A protein surface that mixes exposed hydrophobic side chains with polar groups poses a chemical problem: a binder must cover the greasy parts without stranding hydrogen-bonding groups away from water. Here that surface belongs to a bacterial DUF4019 domain-containing protein, and spans helices, strands and a proline-containing loop. The binder is a nanobody, numbered sequentially along its chain. Every structure below, and every gain, loss or tie, is a computed estimate rather than a measurement.

Target sequence: MKKYYIYWLLIIACGLSACGKPSSSHAEQEKAATDAALAWLALIDKGSYKESWEQSAVPFKNSLTPEKWAEMVKPVRAPLGKVESREVRNRDYMTELPGAPKGEYVIIQFKTQFENKKDAIETVTPMLEDGKWKVSGYFIK

Starting nanobody, the first running best: EVQLVESGGGLVQAGESLRLSCAASGSFSIRYEEGWYRQPPGKQREGVAAIDIFGSMEYAESVKGRFAISKANAKNTVYLQMNSLRPEDTAVYYCKVEPFVGDYWGQGTQVTVSS

Predicted starting complex, target first:
């Protein structure tokens, strides 16, 4: 008797807390793009720079060689040391970006702590290519 | 390579307005930051305004409320609206873009504000 009544009250409380949040029309795309960005960043974090180029979107790969990409990234990332934490700060779905063709993009900003830099902001930009999200840009400050 | 061409500079009187434009061209390269810098006569180059890929804007204190940065991504163009110009705004104005590593700079456009 009392157990059944308590269970009924908990159902009402859960129902009230679950109401009222609007879903983003791009929430699933942003999540898939974030998963792709994190997988790509894992390659950067372990110094696999040429592999990160291989896993990138075709427009990015056509703009520079894997050797040039590694030459650009290594002096920026290697001195920072290992990643201590990385958290999504912002995500925006966009169809137009400066310097890029029209398409589907997610601009993802991370707040990242490195061993040798505690307040870094990383920006990773996956684009939709043949039904898959692939990184097309990276920026860190 | 990305190429930047500034336009819209000139000679104006104090209190007047100018609009600078920076047109970008070249290969695929996402521009994560775009901005305006200036070099006053006999001084070091200094930041004026910047806009990031999210549309967040920053201004030097000396220009807040008078200058406005904007961009038209479809036209690959960044703008600087300069209102209530003062003689101390006299400088060569440079456009800058930041794709990832390395900076691309325009050649600069002269702005001269007479009293």
């Amino acid at each position: 008797m009392k157990k059944y009544y308590i269970y009924w009250l908990l159902i009402i409380a859960c129902g009230l807390s679950a109401c009222g949040k609007p879903s983003s029309s791009h929430a699933e795309q942003e999540k898939a793009a974030t998963d792709a960005a994190l997988a790509w960043l894992a390659l950067i974090d372990k110094g696999s720079y040429k592999e990160s180029w291989e896993q990138s979107a075709v427009p990015f790969k056509n703009s520079l060689t894997p050797e040039k990409w590694a030459e650009m990234v290594k002096p920026v990332r290697a001195p920072l040391g290992k990643v201590e934490s990385r958290e999504v700060r912002n995500r925006d779905y966009m169809t137009e970006l400066p310097g890029a063709p029209k398409g589907e993009y997610v601009i993802i900003q991370f707040k990242t702590q490195f061993e040798n830099k505690k307040d870094a902001i990383e920006t990773v930009t996956p684009m939709l290519e043949d039904g898959k999200w692939k990184v097309s840009g990276y920026f860190i400050k | 390579e990305v190429q930047l061409v500034e336009s819209g500079g000139g000679l104006v009187q104090a209190g007047e307005s100018l609009r600078l434009s920076c047109a970008a061209s070249g290969s695929f390269s996402i521009r994560y930051e775009e901005g305006w810098y200036r070099q006053p006569p006999g001084k070091q180059r200094e930041g004026v305004a910047a806009i990031d890929i999210f549309g967040s804007m920053e201004y030097a204190e000396s220009v807040k409320g008078r200058f406005a940065i904007s961009k038209a991504n479809a036209k690959n163009t960044v703008y600087l609206q300069m209102n209530s110009l003062r003689p101390e705004d006299t400088a060569v104005y440079y456009c800058k873009v930041e794709p990832f590593v390395g900076d691309y700079w325009g050649q600069g456009t002269q702005v001269t504000v007479s009293s």

Each round makes substitutions in the running best and is compared with it.

Round 1. What follows from Ile30 to Leu in CDR1 and Glu98 to Gly in CDR3? Ile30 rests against target Thr125 and Ser136, and Glu98 against target Phe139.

Result: The modelled interaction is about the same. Leu30 trades target Ser136 for Leu97, and Gly98 only grazes Phe139. New contacts from binder Val101 may offset what is lost.

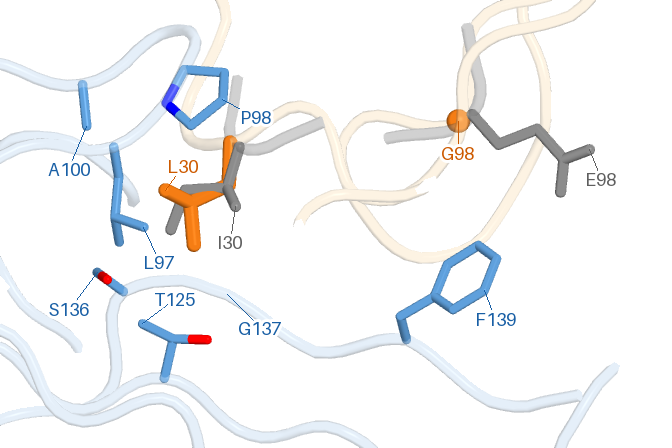
Ile30 to Leu and Glu98 to Gly near target Leu97, Thr125 and Phe139, with old side chains gray, new ones orange and target residues blue. The close-ups each come from a single predicted structure, whose polar contacts are dashed; the text goes by what most predictions agree on, which may be fewer bonds.

Round 2. How do Phe28 to Pro and Tyr32 to Arg fare in CDR1? Phe28 touches target Pro59, Phe60, Ala100, Pro101 and Ser136. Tyr32 lies along target Thr123 and Gly137 through Phe139, hydrogen-bonding to Thr125 and the strand backbone.

Result: The modelled interaction gets much weaker, with no reliable placement of the nanobody. Two well-packed aromatic rings disappear together, so either loss could be responsible.

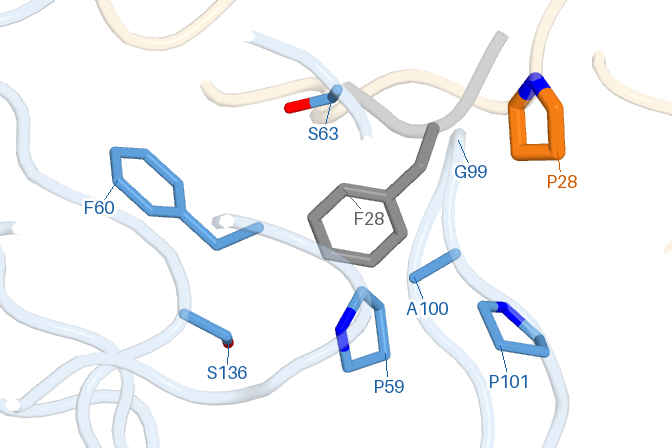
Phe28 to Pro, laid onto the earlier pose, near target Pro59, Phe60 and Pro101.

Round 3. What about Phe54 to Asn in CDR2 with Pro99 to Trp in CDR3? Phe54 covers target Asn90, Asp92, Ile107 and Gln109, while Pro99 just brushes target Tyr138 and Phe139.

Result: Little changes in the modelled interaction. Asn54 hardly reaches target Asp92, and Trp99 only skims Phe139. The ring at 54 seems dispensable, perhaps because much of its patch is polar.

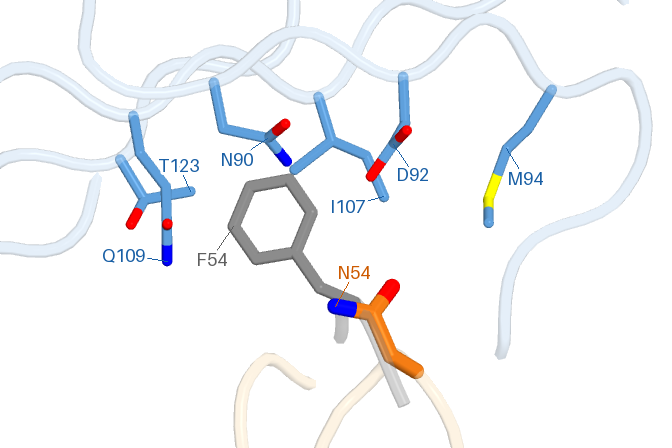
Phe54 to Asn near target Asn90, Asp92, Ile107 and Gln109.

Round 4. What comes of Arg31 to Ile, Ile53 to Leu and Phe100 to Lys? Arg31 shares a backbone hydrogen bond with target Pro98, CDR2's Ile53 meets target Leu97, Pro98 and Ile107, and CDR3's Phe100 meets target Trp69, Met72, Val73 and Tyr138.

Result: The modelled interaction holds level. Ile31 keeps the backbone bond, which needs no particular side chain, and Leu53 retains target Pro98 and Ile107. Lys100 lies against target Phe60, Leu64 and Met72, plausibly using its hydrocarbon stem.

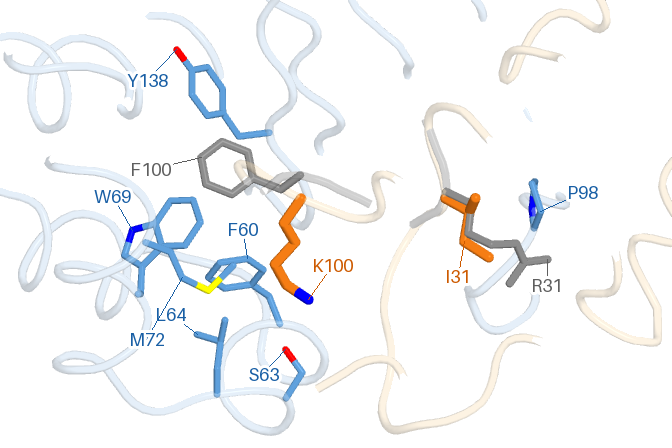
Phe100 to Lys and Arg31 to Ile near target Phe60, Leu64, Met72 and Pro98.

Round 5. Where do Ile30 to Leu, Phe54 to Trp and Glu98 to Leu lead? The old residues contact, respectively, target Thr125 and Ser136, the patch around Ile107, and Phe139.

Result: Neither a stronger nor a weaker modelled interaction emerges. Leu30 reaches target Leu97, Trp54 hydrogen-bonds to Asp92, and Leu98 stays on Phe139. Binder Arg31 and Asn76 lose hydrogen bonds to the target loop, possibly cancelling any gain.

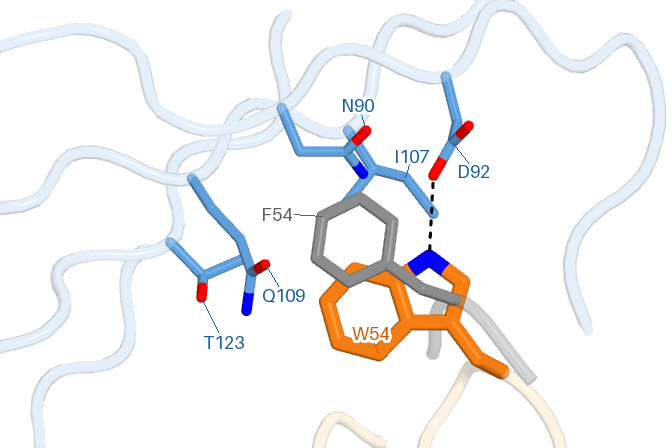
Phe54 to Trp near target Asp92, Ile107 and Gln109.

Round 6. What happens with Ser29 to Leu and Phe54 to Leu? Ser29, in CDR1, bonds backbone to backbone with target Gly99, and Phe54 spans target Asn90, Asp92, Ile107 and Gln109.

Result: The modelled interaction gets stronger, and both substitutions enter the running best. Leu29 keeps the bond, while Leu54 touches only target Ile107. Binder Val101 gains packing and a backbone bond with target Tyr138, so the benefit may be indirect.

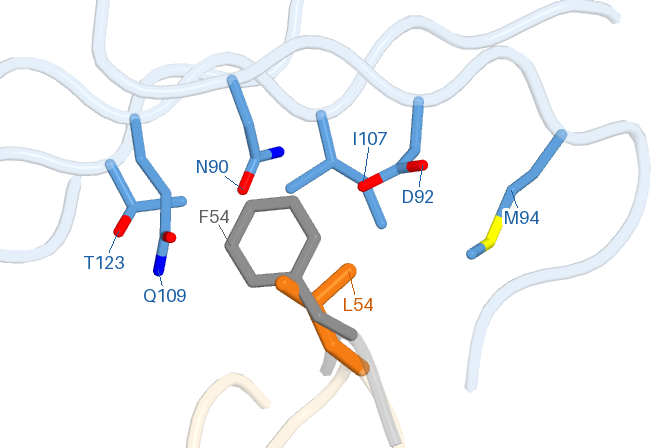
Phe54 to Leu near target Asp92, Ile107 and Gln109.

Round 7. What is the effect of Phe28 to Ile with Tyr32 to Trp? Phe28 now sits on target Pro59 and Pro101. Tyr32 packs along the target strands, hydrogen-bonding to Thr125 and the Gly137 backbone.

Result: A much weaker modelled interaction follows, without a dependable pose. Both replacements are hydrophobic, which suggests that shape or the tyrosine hydroxyl matters at one or both positions.

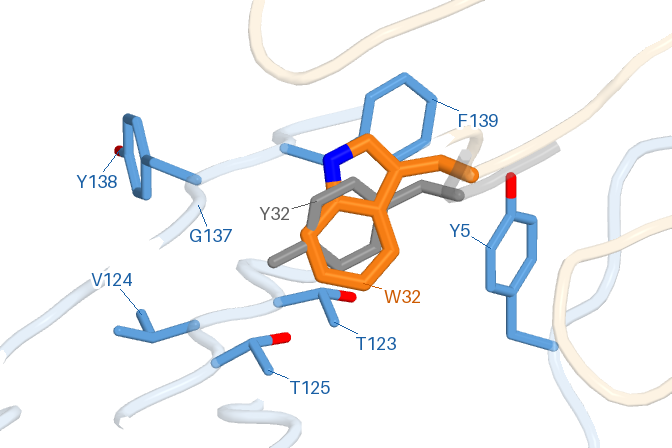
Tyr32 to Trp near target Thr123, Thr125, Gly137 and Phe139.

Round 8. How does the design respond to Ile30 to Leu, Leu54 to Phe and Phe100 to Glu? Ile30 touches target Leu97, Thr125 and Ser136; Leu54 touches Ile107; and Phe100 touches Leu64, Trp69 and Met72.

Result: The modelled interaction gets weaker and the nanobody shifts. Leu30 keeps only target Thr125, Phe54 regains its broad patch, and Glu100 makes only glancing contacts. Binder Val101 loses target Tyr138. A carboxylate may suit this hydrophobic neighborhood poorly, though it is not tested alone.

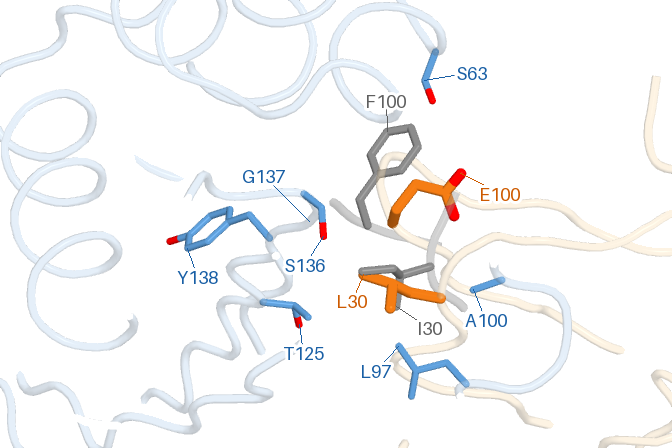
Ile30 to Leu and Phe100 to Glu near target Thr125, Ser136 and Tyr138.

Round 9. What do Arg31 to Ile, Glu98 to Phe and Phe100 to Thr bring? Arg31 now only skims target Pro98 and Gly99, Glu98 leans on target Phe139, and Phe100 meets target Leu64, Trp69 and Met72.

Result: The modelled interaction strengthens, and all three are carried forward. Ile31 has no lasting target contact, Phe98 packs against target Phe139, and Thr100 hydrogen-bonds to the target's Tyr138 backbone. The aromatic pairing and the new bond are both plausible contributors.

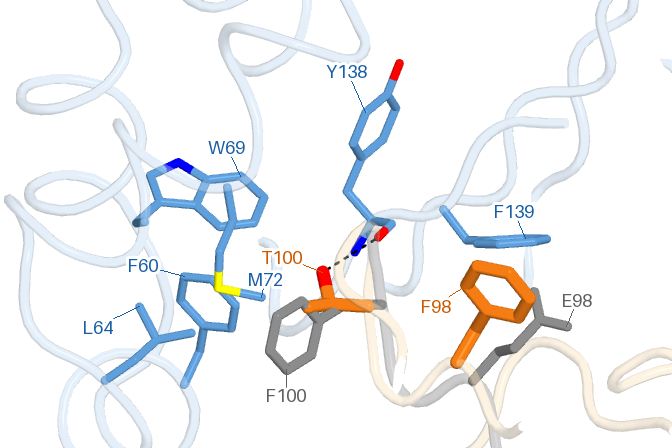
Phe100 to Thr and Glu98 to Phe near target Met72, Tyr138 and Phe139.

Round 10. What about Glu33 to Trp in CDR1 with Val101 to Gln in CDR3? Glu33 touches target Phe139 and forms a salt bridge with Lys141. Val101 nestles among target Trp69, Met72, Val73 and Tyr138, bonding to the Tyr138 backbone.

Result: The modelled interaction weakens sharply, and the pose moves. Trp33 keeps target Phe139 but has no charge to offer Lys141, while Gln101 touches only Leu64. Losing the salt bridge, the hydrophobic fit or both could explain it.

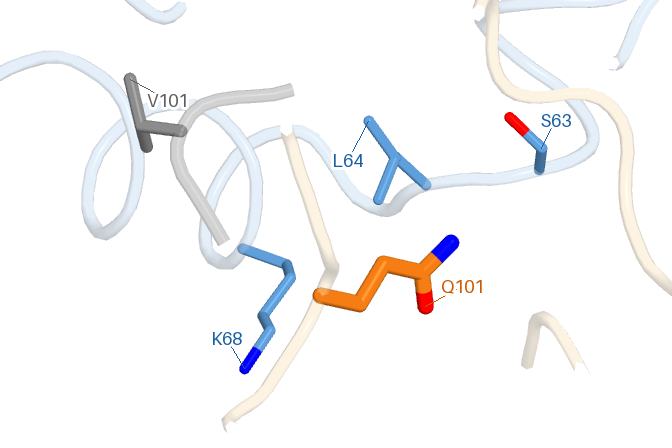
Val101 to Gln, with the old binder laid onto the new pose, near target Ser63, Leu64 and Lys68.

Round 11. How do Leu54 to Tyr and Thr100 to Phe compare? Leu54 contacts target Ile107 and Gln109, and Thr100 bonds to the target's Tyr138 backbone.

Result: The modelled interaction stays roughly where it is. Tyr54 hydrogen-bonds to target Asp92, and Phe100 exchanges the backbone bond for packing on Met72. Both positions appear to accept more than one chemistry.

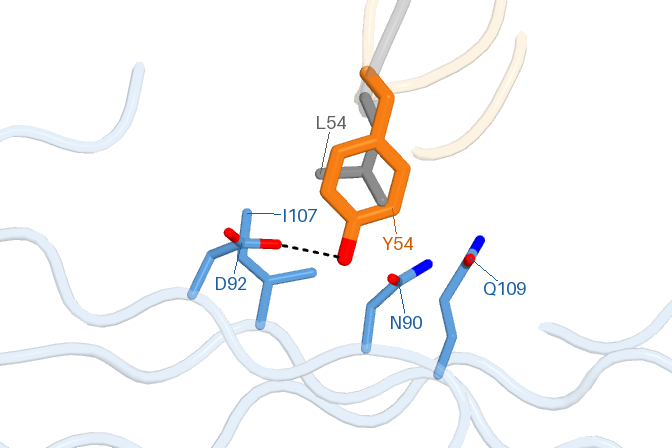
Leu54 to Tyr near target Asp92, Ile107 and Gln109.

Round 12. What follows from Ile30 to Met and Val101 to Gly? Ile30 lies on target Leu97 and Ala100, and Val101 among target Trp69, Met72, Val73 and Tyr138.

Result: Here the modelled interaction gets weaker. Met30 reaches target Leu97, Tyr105 and Thr125, but Gly101 scarcely meets the valine's partners. Leaving that hydrophobic hollow unfilled is the likelier cost.

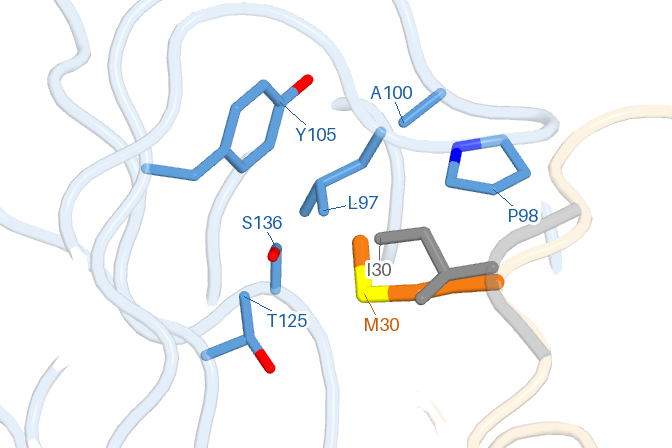
Ile30 to Met near target Leu97, Tyr105 and Thr125.

Round 13. What comes of Phe28 to Tyr, Leu29 to Ile and Thr100 to Leu? Phe28 touches target Pro59, Phe60, Ala100, Pro101 and Ser136, while Leu29 and Thr100 bond to the backbones of target Gly99 and Tyr138, respectively.

Result: The modelled interaction comes out weaker. Tyr28 retains only target Ala100 and Pro101, and both hydrogen bonds vanish. Leu100 packs against target Phe60, Leu64, Trp69 and Met72, apparently without repaying the losses in CDR1.

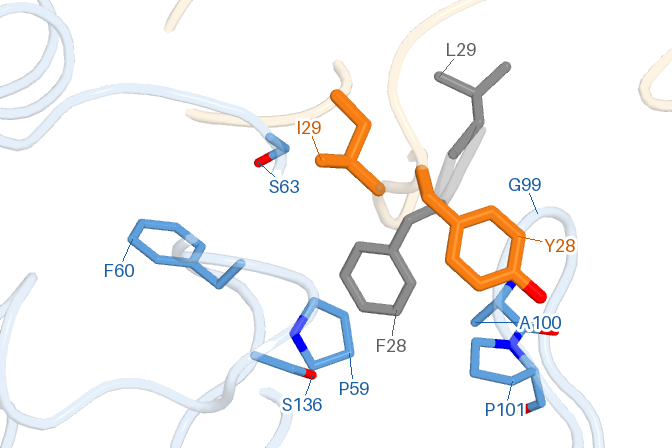
Phe28 to Tyr and Leu29 to Ile near target Pro59, Phe60, Gly99 and Pro101.

Round 14. What happens with Tyr32 to Thr and Leu54 to Asn? Tyr32 covers target Thr123, Thr125, Gly137 and Phe139, hydrogen-bonding to Thr125. Leu54 meets target Ile107 and Gln109.

Result: The modelled interaction becomes far weaker, and no trustworthy pose emerges. Asn54 is tolerated in round 3, so suspicion falls on losing the tyrosine.

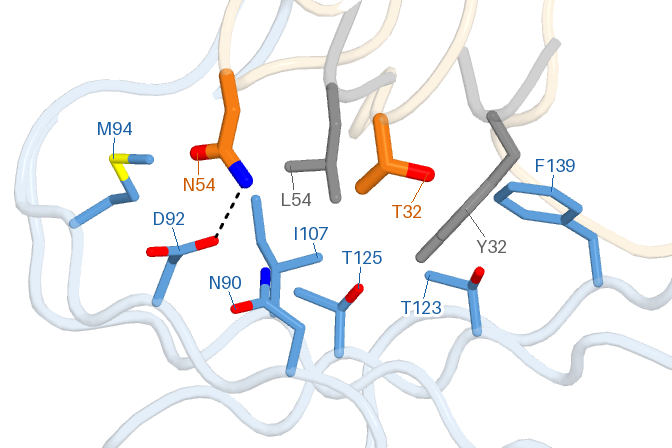
Tyr32 to Thr and Leu54 to Asn near target Ile107, Thr125 and Phe139.

Round 15. And Tyr32 to Thr paired with Leu54 to Met? The old residues again lie on the target strands, around Thr125 and Ile107 respectively.

Result: Again the modelled interaction is much weaker. Met54 spreads across target Asn90, Asp92, Ile107 and Gln109, but Thr32 keeps only Thr123 and Phe139. Threonine has a hydroxyl, yet seems too short to bond with target Thr125.

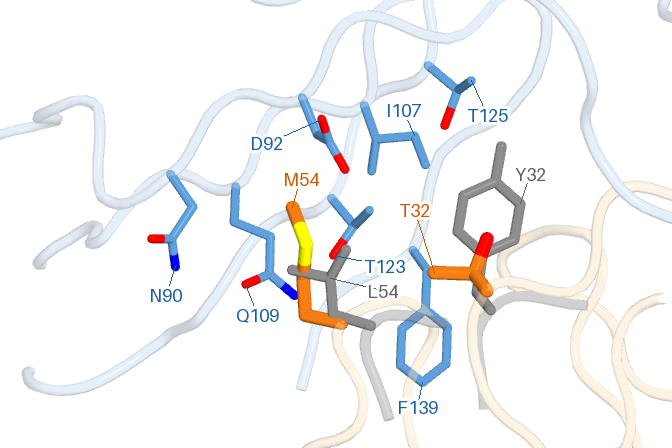
Tyr32 to Thr and Leu54 to Met near target Asp92, Ile107, Thr123 and Phe139.

Round 16. How do Tyr32 to Asp and Phe98 to Leu fare? Both old rings touch target Phe139, and Tyr32 also reaches target Thr123, Thr125 and Gly137.

Result: The modelled interaction loses much of its strength. Each new residue packs only against target Phe139, and binder Leu29 loses its backbone bond. Since Leu98 is tolerated in round 5, the missing tyrosine is the probable cause.

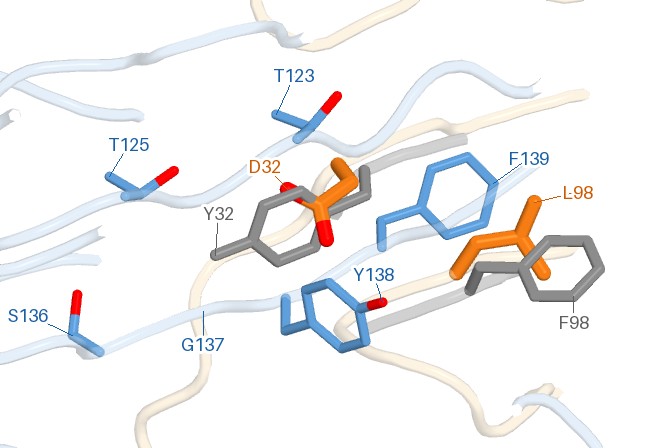
Tyr32 to Asp and Phe98 to Leu near target Thr123, Thr125 and Phe139.

Round 17. What do Asp52 to Glu in CDR2 and Gly102 to Ile in CDR3 do? Asp52 only grazes target Gln109, and Gly102 target Met72.

Result: The modelled interaction gets stronger, and both join the running best. Glu52 remains peripheral, while Ile102 and binder Thr100 pack on target Met72, and binder Val101 adds Val76. Wider hydrophobic coverage of the helix may outweigh two lost hydrogen bonds to the target's Tyr138 backbone.

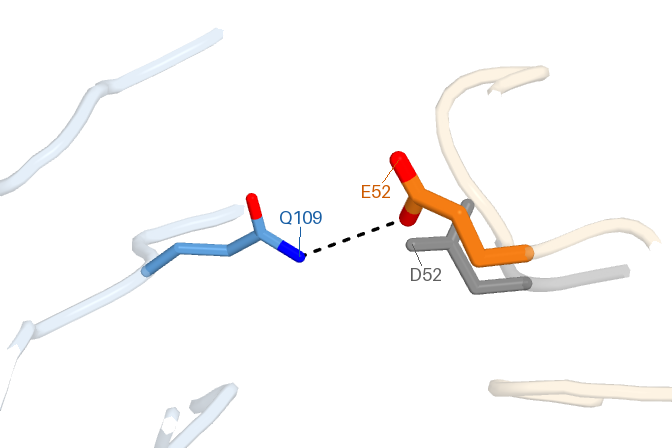
Asp52 to Glu near target Gln109.

Round 18. Where do Ser27 to Arg, Ile53 to Val and Val101 to Gly lead? CDR1's Ser27 has no persistent contact, Ile53 touches target Ile107, and Val101 touches target Met72, Val73, Val76 and Tyr138.

Result: A far weaker modelled interaction results. Arg27 brushes target Ser63 and Gly99, Val53 keeps Ile107, and Gly101 hardly reaches Met72 or Tyr138. As in round 12, the missing valine side chain is the main suspect.

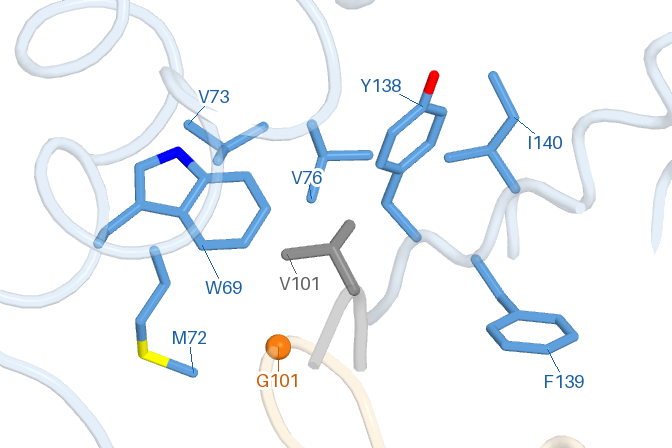
Val101 to Gly near target Met72, Val73, Val76 and Tyr138.

The overall best is the round 17 design, with a confidently predicted interface and a much stronger modelled interaction than the start. It carries Leu29, Ile31, Glu52, Leu54, Phe98, Thr100 and Ile102.

Final sequence: EVQLVESGGGLVQAGESLRLSCAASGSFLIIYEEGWYRQPPGKQREGVAAIEILGSMEYAESVKGRFAISKANAKNTVYLQMNSLRPEDTAVYYCKVFPTVIDYWGQGTQVTVSS

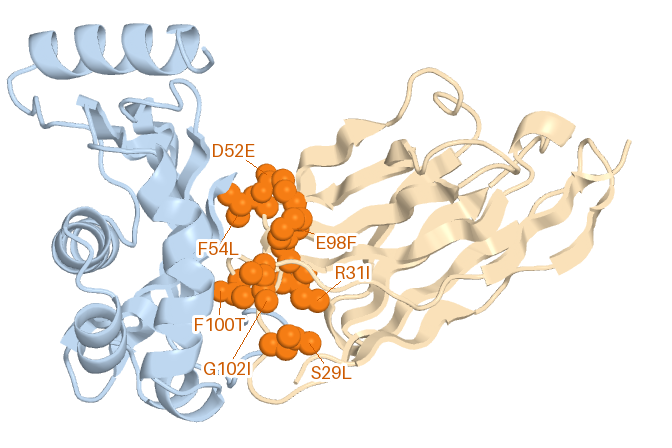
The final complex, with the target pale blue, the binder pale orange and side chains that differ from the start as orange spheres.

What does this target want? The predictions favor three anchors on the binder: Tyr32, whose ring covers the target strands while bonding to Thr125; Phe28, against target Pro59, Phe60 and Pro101; and Val101, a compact hydrophobic side chain between target Met72, Val73, Val76 and Tyr138. Every variant replacing one of these has a weaker modelled interaction, though always alongside other substitutions.

Around them, the predictions favor Ile102 on target Met72, Phe98 on target Phe139, Glu33 paired with target Lys141, and a backbone bond from binder position 29 to target Gly99. Binder positions 31, 54 and 100 accept varied side chains. The predictions argue against replacing Tyr32 or Phe28, even with another aromatic, against glycine or glutamine at 101 and, more tentatively, against a negative charge at 100.